The starting design was a nanobody seated against steroid Delta-isomerase from Alphaproteobacteria, with its long third binding loop laid into a patch rich in aromatic side chains. Every structure and outcome here came from prediction, and nothing was measured.

The target sequence: MTPNDKTALVRTYFERLTASDTDGIVRLFEDDAHVISPFLGKMHAAEFFEKLGNASDASKLTVFDVLLGENGDSAAAHFEYDWTLKSGEQFVFQGVDYFKFGESGRFASMSIFYDTHPVREDVGDKYALA

The starting nanobody: EVQLVESGGGVVQPGGSLRLSCAASGFTESIYIMSWVRQAPGKGPEWVSSISTHGRFTRYADSVKGRFTISRDNSKNTLYLQMNSLRPEDTALYYCARDDRVFPFGPMEKYFDHSSQGTLVTVSS

Predicted structure:
């Protein structure tokens, strides 16, 4: 994959997330790919995105930057997520997704990092120190 | 069909112990944060404890810390609450609940999408 192919794949992920295209998101990941979530832990990517789709009424992703890893097997994206739940309640937060590319050129994993400052007192030890 | 069925309630003396179980069916339990909630007579629901998807992280209400232990066995799709050093104020209907959240925003109990019917725990002399 070229550098342009890698950034295009990352931007496609955010476009499909904004479009609520869960099946299209999952196809960007290898069959055995995992998502590492601070809240939910390590999960198969298909399970994570099905759960996210089921919990969400709408998603709006604003991508601020896409950064390529030095050794060509990773990328990071800094974003803002405007997340609307099925309840109609809305949360806006920023984060970084860290992607590893697999041998197929699809994502082998995605690690999620987000600002917990607004929720630290509300969540207690949900982010327990390892 | 998602089902949560709890058991293990009963009558115990102060200082006694009980172990509650919650059997899950109709979903993959290992991808959900699970919680125990209690409701004392004449009061609203009170969050008791939560456990992460693979059991590595647990949380407790201040009123039960050090006395209650939440655990899960994902191979059996079962959630547990070990209650030690029980007090009269622990008397309540206890039920288990599935947390629907993907991100940790908002109050925990607002986002339970499925709950069991509850098992009564009575702590009295």
């Amino acid at each position: 994959m070229t550098p342009n192919d890698k950034t295009a794949l990352v931007r496609t992920y955010f476009e499909r997330l904004t479009a609520s295209d869960t099946d299209g998101i999952v196809r960007l990941f290898e069959d055995d790919a995992h998502v590492i979530s601070p809240f939910l832990g390590k999960m198969h990517a298909a399970e994570f995105f099905e759960k996210l789709g089921n919990a969400s009424d709408a998603s709006k992703l604003t991508v601020f930057d896409v950064l390529l890893g030095e050794n060509g097997d990773s990328a990071a994206a800094h974003f803002e997520y405007d997340w609307t739940l099925k309840s109609g309640e809305q949360f806006v937060f920023q984060g970084v997704d860290y992607f590893k590319f697999g041998e197929s050129g699809r994502f082998a994993s995605m690690s999620i990092f987000y600002d917990t400052h607004p929720v630290r007192e509300d969540v207690g030890d949900k982010y327990a120190l390892a | 069909e998602v089902q949560l069925v709890e058991s293990g309630g009963g009558v115990v003396q102060p200082g006694g112990s009980l172990r509650l179980s919650c059997a899950a069916s109709g979903f993959t339990e290992s991808i959900y944060i699970m919680s125990w909630v209690r409701q004392a007579p004449g009061k609203g629901p009170e969050w008791v404890s939560s456990i992460s998807t693979h059991g590595r992280f647990t949380r407790y209400a201040d009123s039960v810390k050090g006395r209650f232990t939440i655990s899960r066995d994902n191979s059996k799709n079962t959630l547990y609450l070990q209650m030690n050093s029980l007090r009269p104020e622990d008397t309540a209907l206890y039920y288990c609940a599935r947390d629907d959240r993907v991100f940790p925003f908002g109050p925990m109990e607002k986002y339970f999408d499925h709950s069991s019917q509850g098992t009564l725990v009575t702590v009295s002399s």

Numbering runs sequentially along each chain, without an antibody scheme. In that long loop, binder V102, F103, P104 and F105 met target residues including L52, W83, F93 and Y114. Binder I33, T53 and R101 gathered around the target loop carrying F39 and L40, while binder K110 and Y111 reached target E89.

The first step, F103→I, ranked far worse than the start. The phenylalanine had nestled among target L52, Y81, W83, F93 and Y114, and with isoleucine the nanobody could not be placed reliably. A shorter, branched side chain probably could not fill that aromatic pocket.

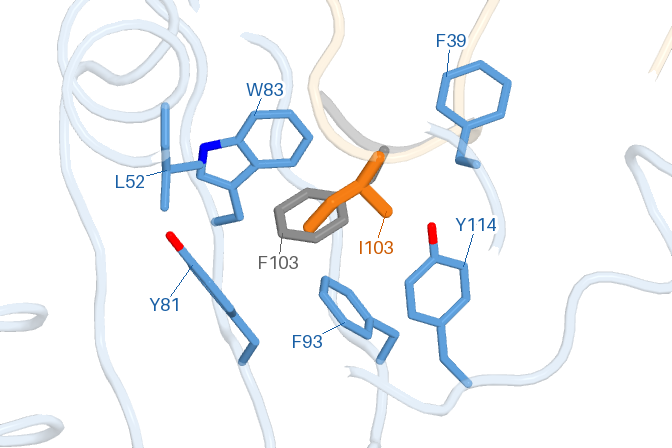
F103→I beside target Y81, W83 and F93, with the old side chain gray, the new one orange and target residues blue. These views use one predicted model apiece and draw its polar contacts as dashes; the discussion ignores those that don't recur across predictions.

Next door, P104→S decreased predicted affinity. Proline had rested against target F39, Y114 and Y127, whereas the serine variant had no dependable placement. Small, polar serine may have offered those rings too little surface.

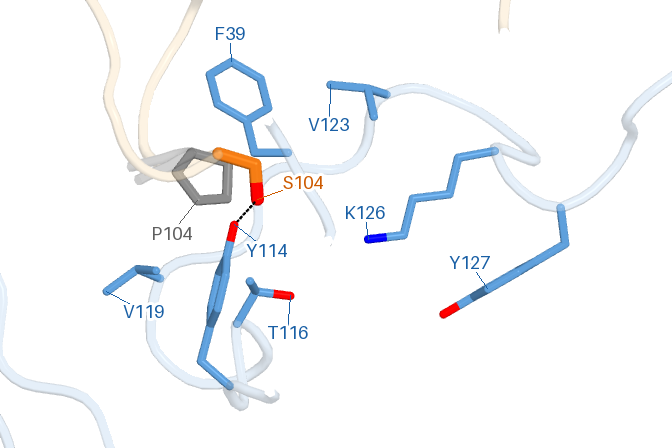
P104→S with target F39, Y114 and Y127.

With H54→D, the modelled interface improved, and this variant became the current lead. Histidine had grazed target K42, and aspartate only brushed G41 and K42. Elsewhere, binder T53 gained a backbone-to-backbone hydrogen bond with target L40 and binder P104 reached target V119, although binder Y32 left target K51. A small acid near a lysine plausibly helped the neighbouring backbone settle.

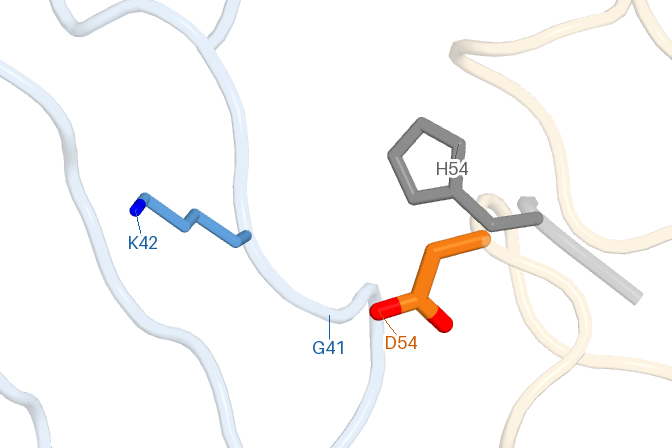
H54→D next to target G41 and K42.

R101→V was predicted to be very damaging. Arginine had leaned on target F39, and without it no convincing complex emerged. Its long side chain can lie along an aromatic ring, a reach that valine presumably lacked.

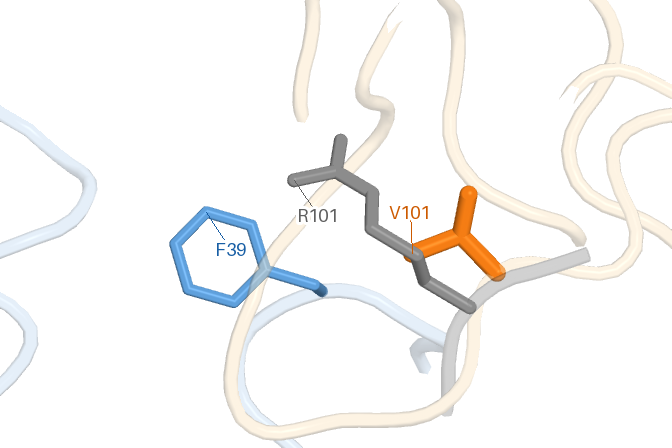
R101→V and target F39.

T53→E also ranked far below the current lead. Threonine had pressed against target L40 and hydrogen-bonded to its backbone, but glutamate left the binding arrangement uncertain. A negative charge may have been poorly accommodated so near the target's backbone carbonyls.

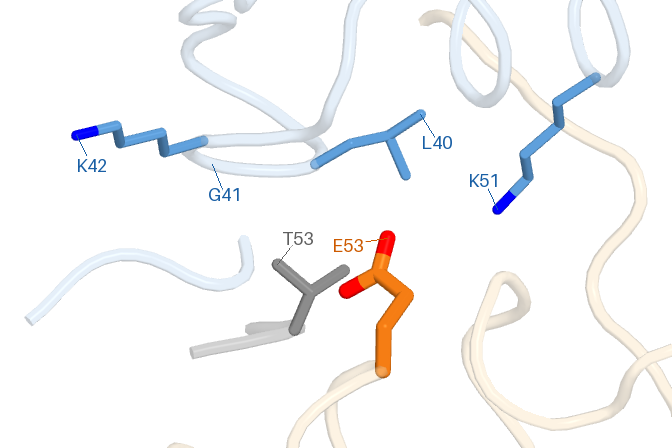
T53→E near target L40, G41 and K42.

Back in the long loop, F103→Q lowered predicted affinity. Glutamine still touched target W83 and F93 but gave up L52, Y81 and Y114. The setback was smaller than with isoleucine, perhaps because a longer side chain ending in a flat amide imitated part of the ring.

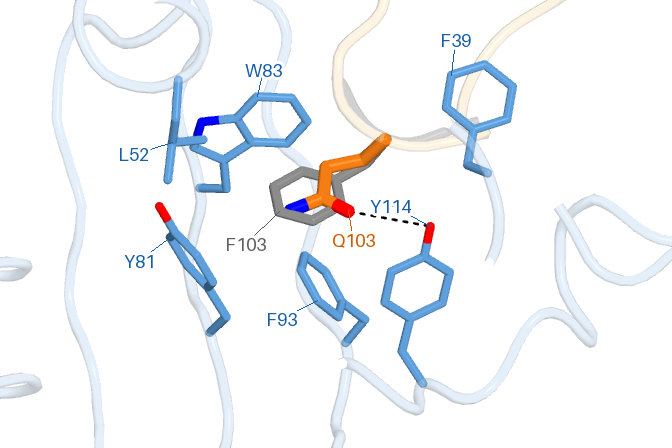
F103→Q among target L52, Y81, W83, F93 and Y114.

The modelled interface deteriorated with D54→Y. Where aspartate had skimmed target G41 and K42, tyrosine lay against target M43 and hydrogen-bonded to E47. However, binder I31 lost its own contact with M43. Displacing a neighbour and removing the charge may have cost more than the new contacts returned.

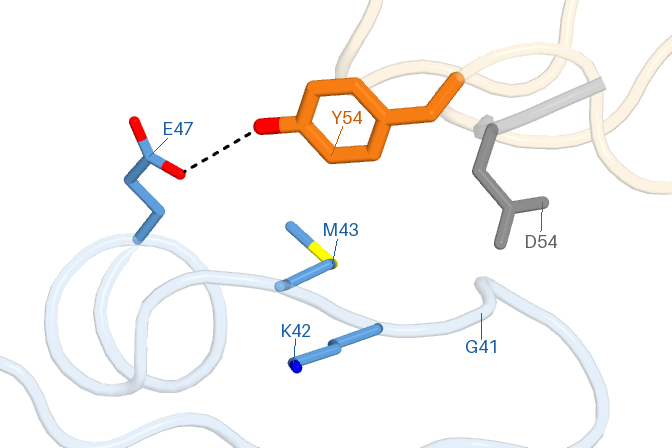
D54→Y with target K42, M43 and E47.

F103→V sharply decreased predicted affinity. The ring's contacts with target L52 and the surrounding aromatics gave way to a complex too uncertain to interpret. Like isoleucine, valine suggested that being hydrophobic was insufficient here without the length and shape to match.

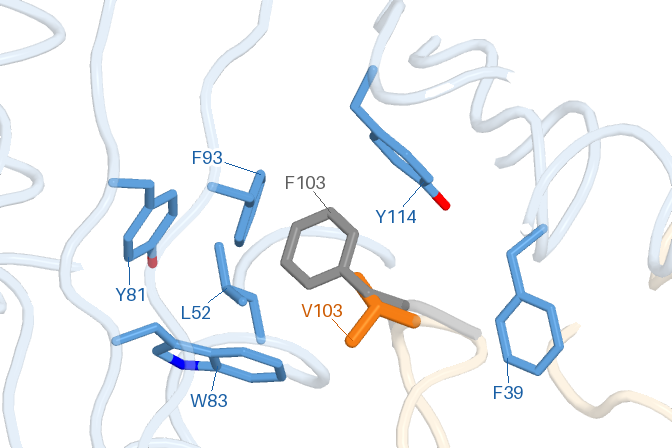
F103→V amid target L52, W83, F93 and Y114.

Y111→H was predicted to be tolerated, with no gain, so the current lead kept tyrosine. Histidine preserved the hydrogen bond to target E89 but dropped the contact with L85. The nanobody shifted, restoring binder Y32 to target K51 while losing binder K110's salt bridge to E89 and binder T53's backbone pairing with target L40. These contacts alone did not explain the even result.

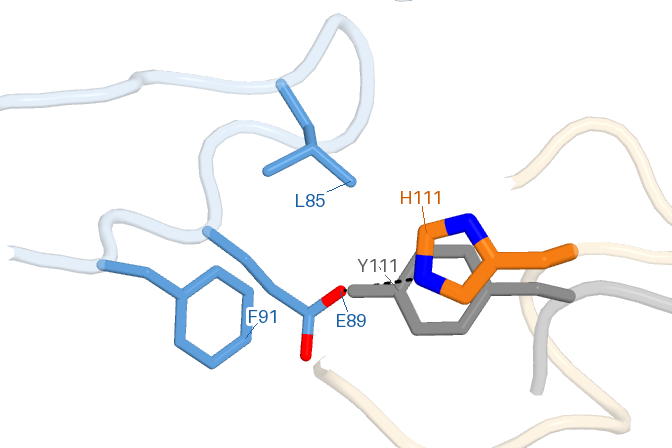
Y111→H alongside target L85, E89 and F91.

At the next step, F57→I greatly increased predicted affinity and was carried forward. In the current lead, phenylalanine had found no consistent partner on the target, whereas isoleucine settled against target P38. The more compact side chain apparently suited the contour of this loop, supplying a hydrophobic contact the ring had missed.

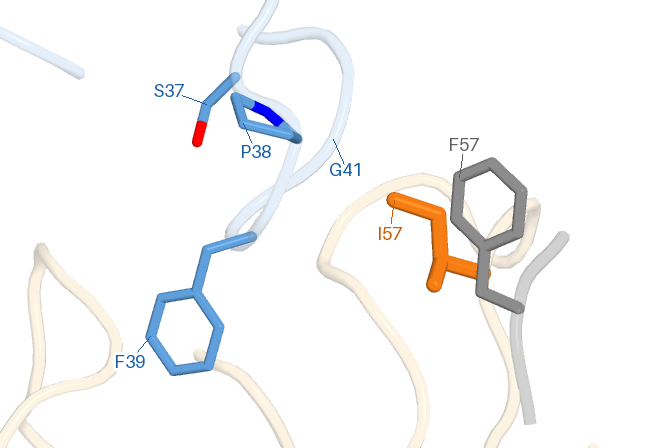
F57→I by target S37, P38 and F39.

M108→R left the ranking essentially unchanged and was not kept. Methionine had only grazed target E121, while arginine hydrogen-bonded to its backbone and formed a salt bridge with target D122. Binder R59 and P104 also reached target V123, and binder R101 paired with D122. Such polar gains may have done little more than repay the cost of shedding water.

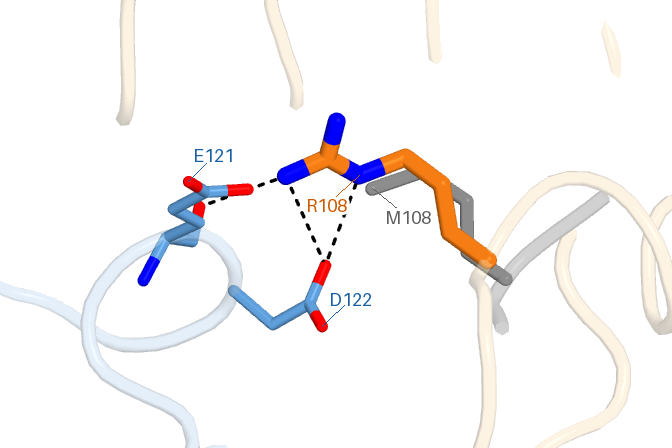
M108→R facing target E121 and D122.

P104→R ranked about level with the current lead, and proline stayed. Proline had touched target F39, Y114 and V119. Arginine kept F39, made a backbone hydrogen bond with Y114 and formed a salt bridge with target D122. Binder F105 gained packing, while binder Y111 lost target L85. Unlike serine, arginine seemed long enough to replace what it removed.

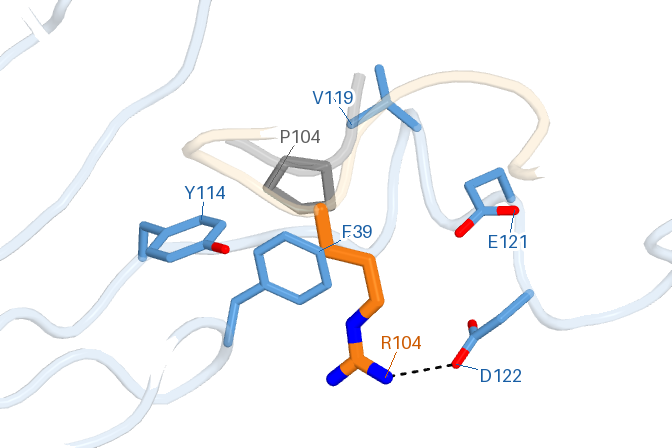
P104→R with target F39, Y114, V119 and D122.

I33→V was predicted to be advantageous and joined the current lead. Both side chains sat against target F39 and L40, so the contacts did not account for the gain. Possibly, having one less carbon allowed an easier fit against the loop.

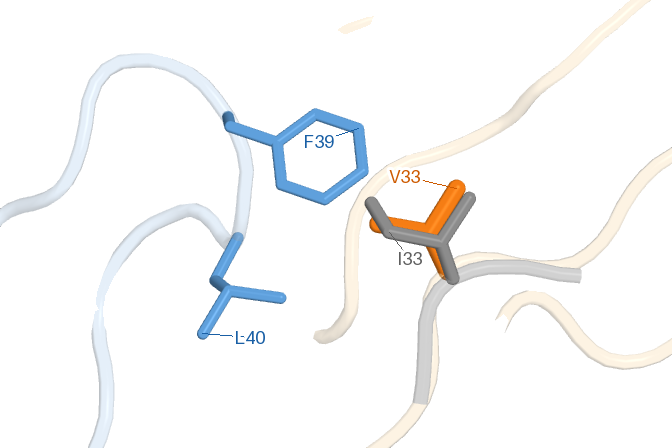
I33→V against target F39 and L40.

Predicted affinity fell steeply with F105→Y. Phenylalanine had been surrounded by target W83, F91, F93 and V119, and the tyrosine variant found no trustworthy seat. The only addition was a hydroxyl, which probably lacked either room or a hydrogen-bond partner in that nonpolar setting.

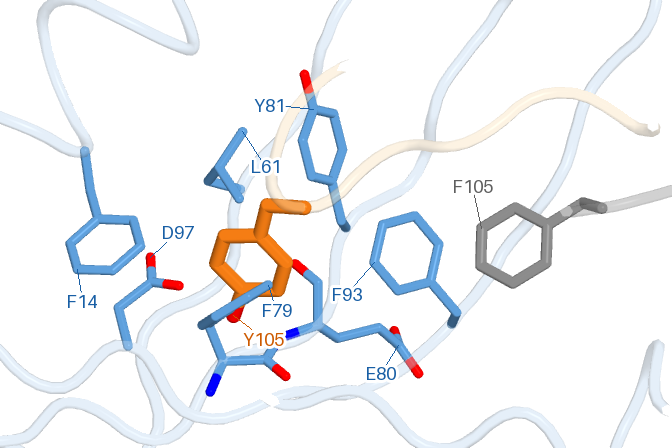
F105→Y, laid onto the earlier design's pose, with target F79, Y81 and F93.

With S52→F, the modelled interface deteriorated severely. Serine had lightly skirted target F39, L40 and G41. Phenylalanine engaged F39, but the nanobody moved: binder I31 lost target E47, binder V33 lost target L40, and binder T53 lost its backbone pairing with L40. The ring seems to have acted as a wedge.

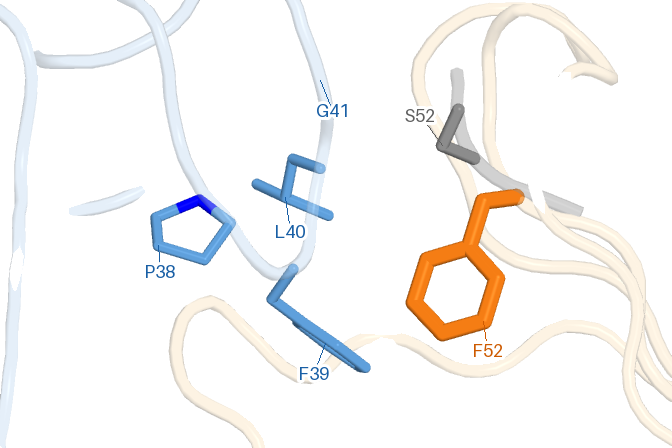
S52→F beside target P38, F39, L40 and G41.

T53→W was predicted to be neutral, and threonine was retained. In a shifted pose, tryptophan kept the backbone pairing with target L40 but lost threonine's side-chain hydrogen bond and its packing against L40 and M43. Binder F103 gained target F48, and binder D54 lost target K42. Set beside glutamate, this suggested that the position accepted bulk more readily than negative charge.

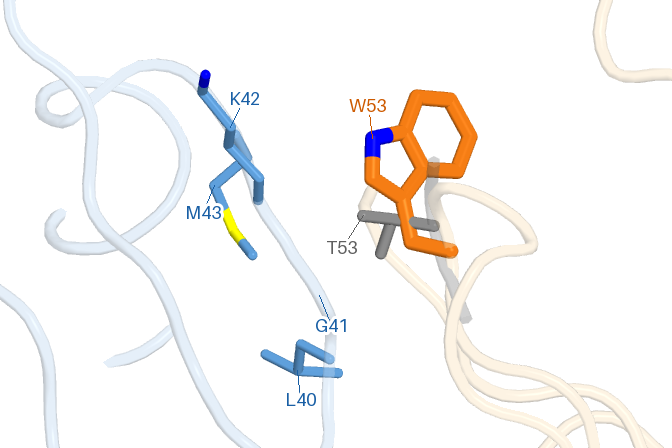
T53→W near target L40, K42 and M43.

R101→V, repeated on the current lead, again ranked far worse. Arginine had still been lying against target F39, and valine once more left the placement unresolved. The intervening edits had apparently not relieved the dependence on this side chain.

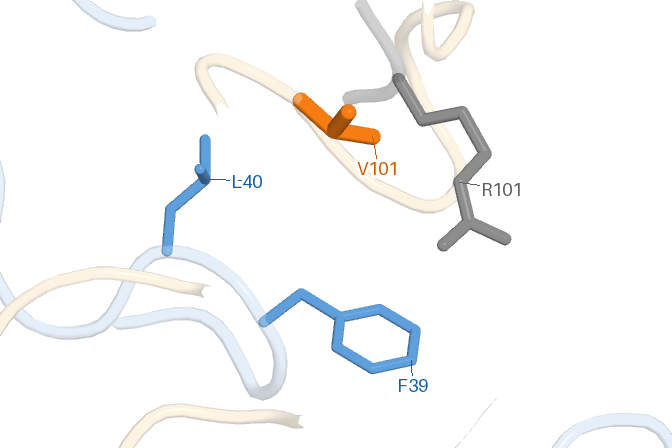
R101→V with target F39 and L40.

The best design overall therefore carried I33→V, H54→D and F57→I. It ranked far better than the start, and its interface was predicted with confidence.

Its sequence: EVQLVESGGGVVQPGGSLRLSCAASGFTESIYVMSWVRQAPGKGPEWVSSISTDGRITRYADSVKGRFTISRDNSKNTLYLQMNSLRPEDTALYYCARDDRVFPFGPMEKYFDHSSQGTLVTVSS

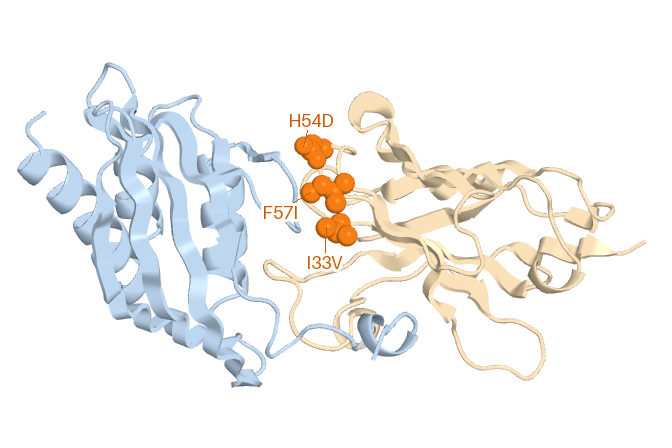
The whole final complex, with the target pale blue, the binder pale orange and side chains that differ from the start as orange spheres.

So what did this target want from a binder? The predictions favored phenylalanines at binder positions 103 and 105, filling the aromatic patch around target W83 and F93, with binder V102 packed alongside. Against target F39 they favored arginine at binder position 101, and either proline or arginine at 104. Along the target stretch from P38 to K42, they mostly preferred compact binder residues: valine at 33, serine at 52, aspartate at 54 and isoleucine at 57. Binder position 53 took threonine or tryptophan, both of which paired their backbone with target L40.

The edits to avoid, by the same predictions, were replacing the ring at binder position 103, adding a hydroxyl at 105, shortening 101 to valine, and putting serine at 104, glutamate at 53 or a large ring at 52 or 54. Extra salt bridges to target D122 brought no predicted advantage, and the modelled gains all came from smaller side chains facing the loop around target F39.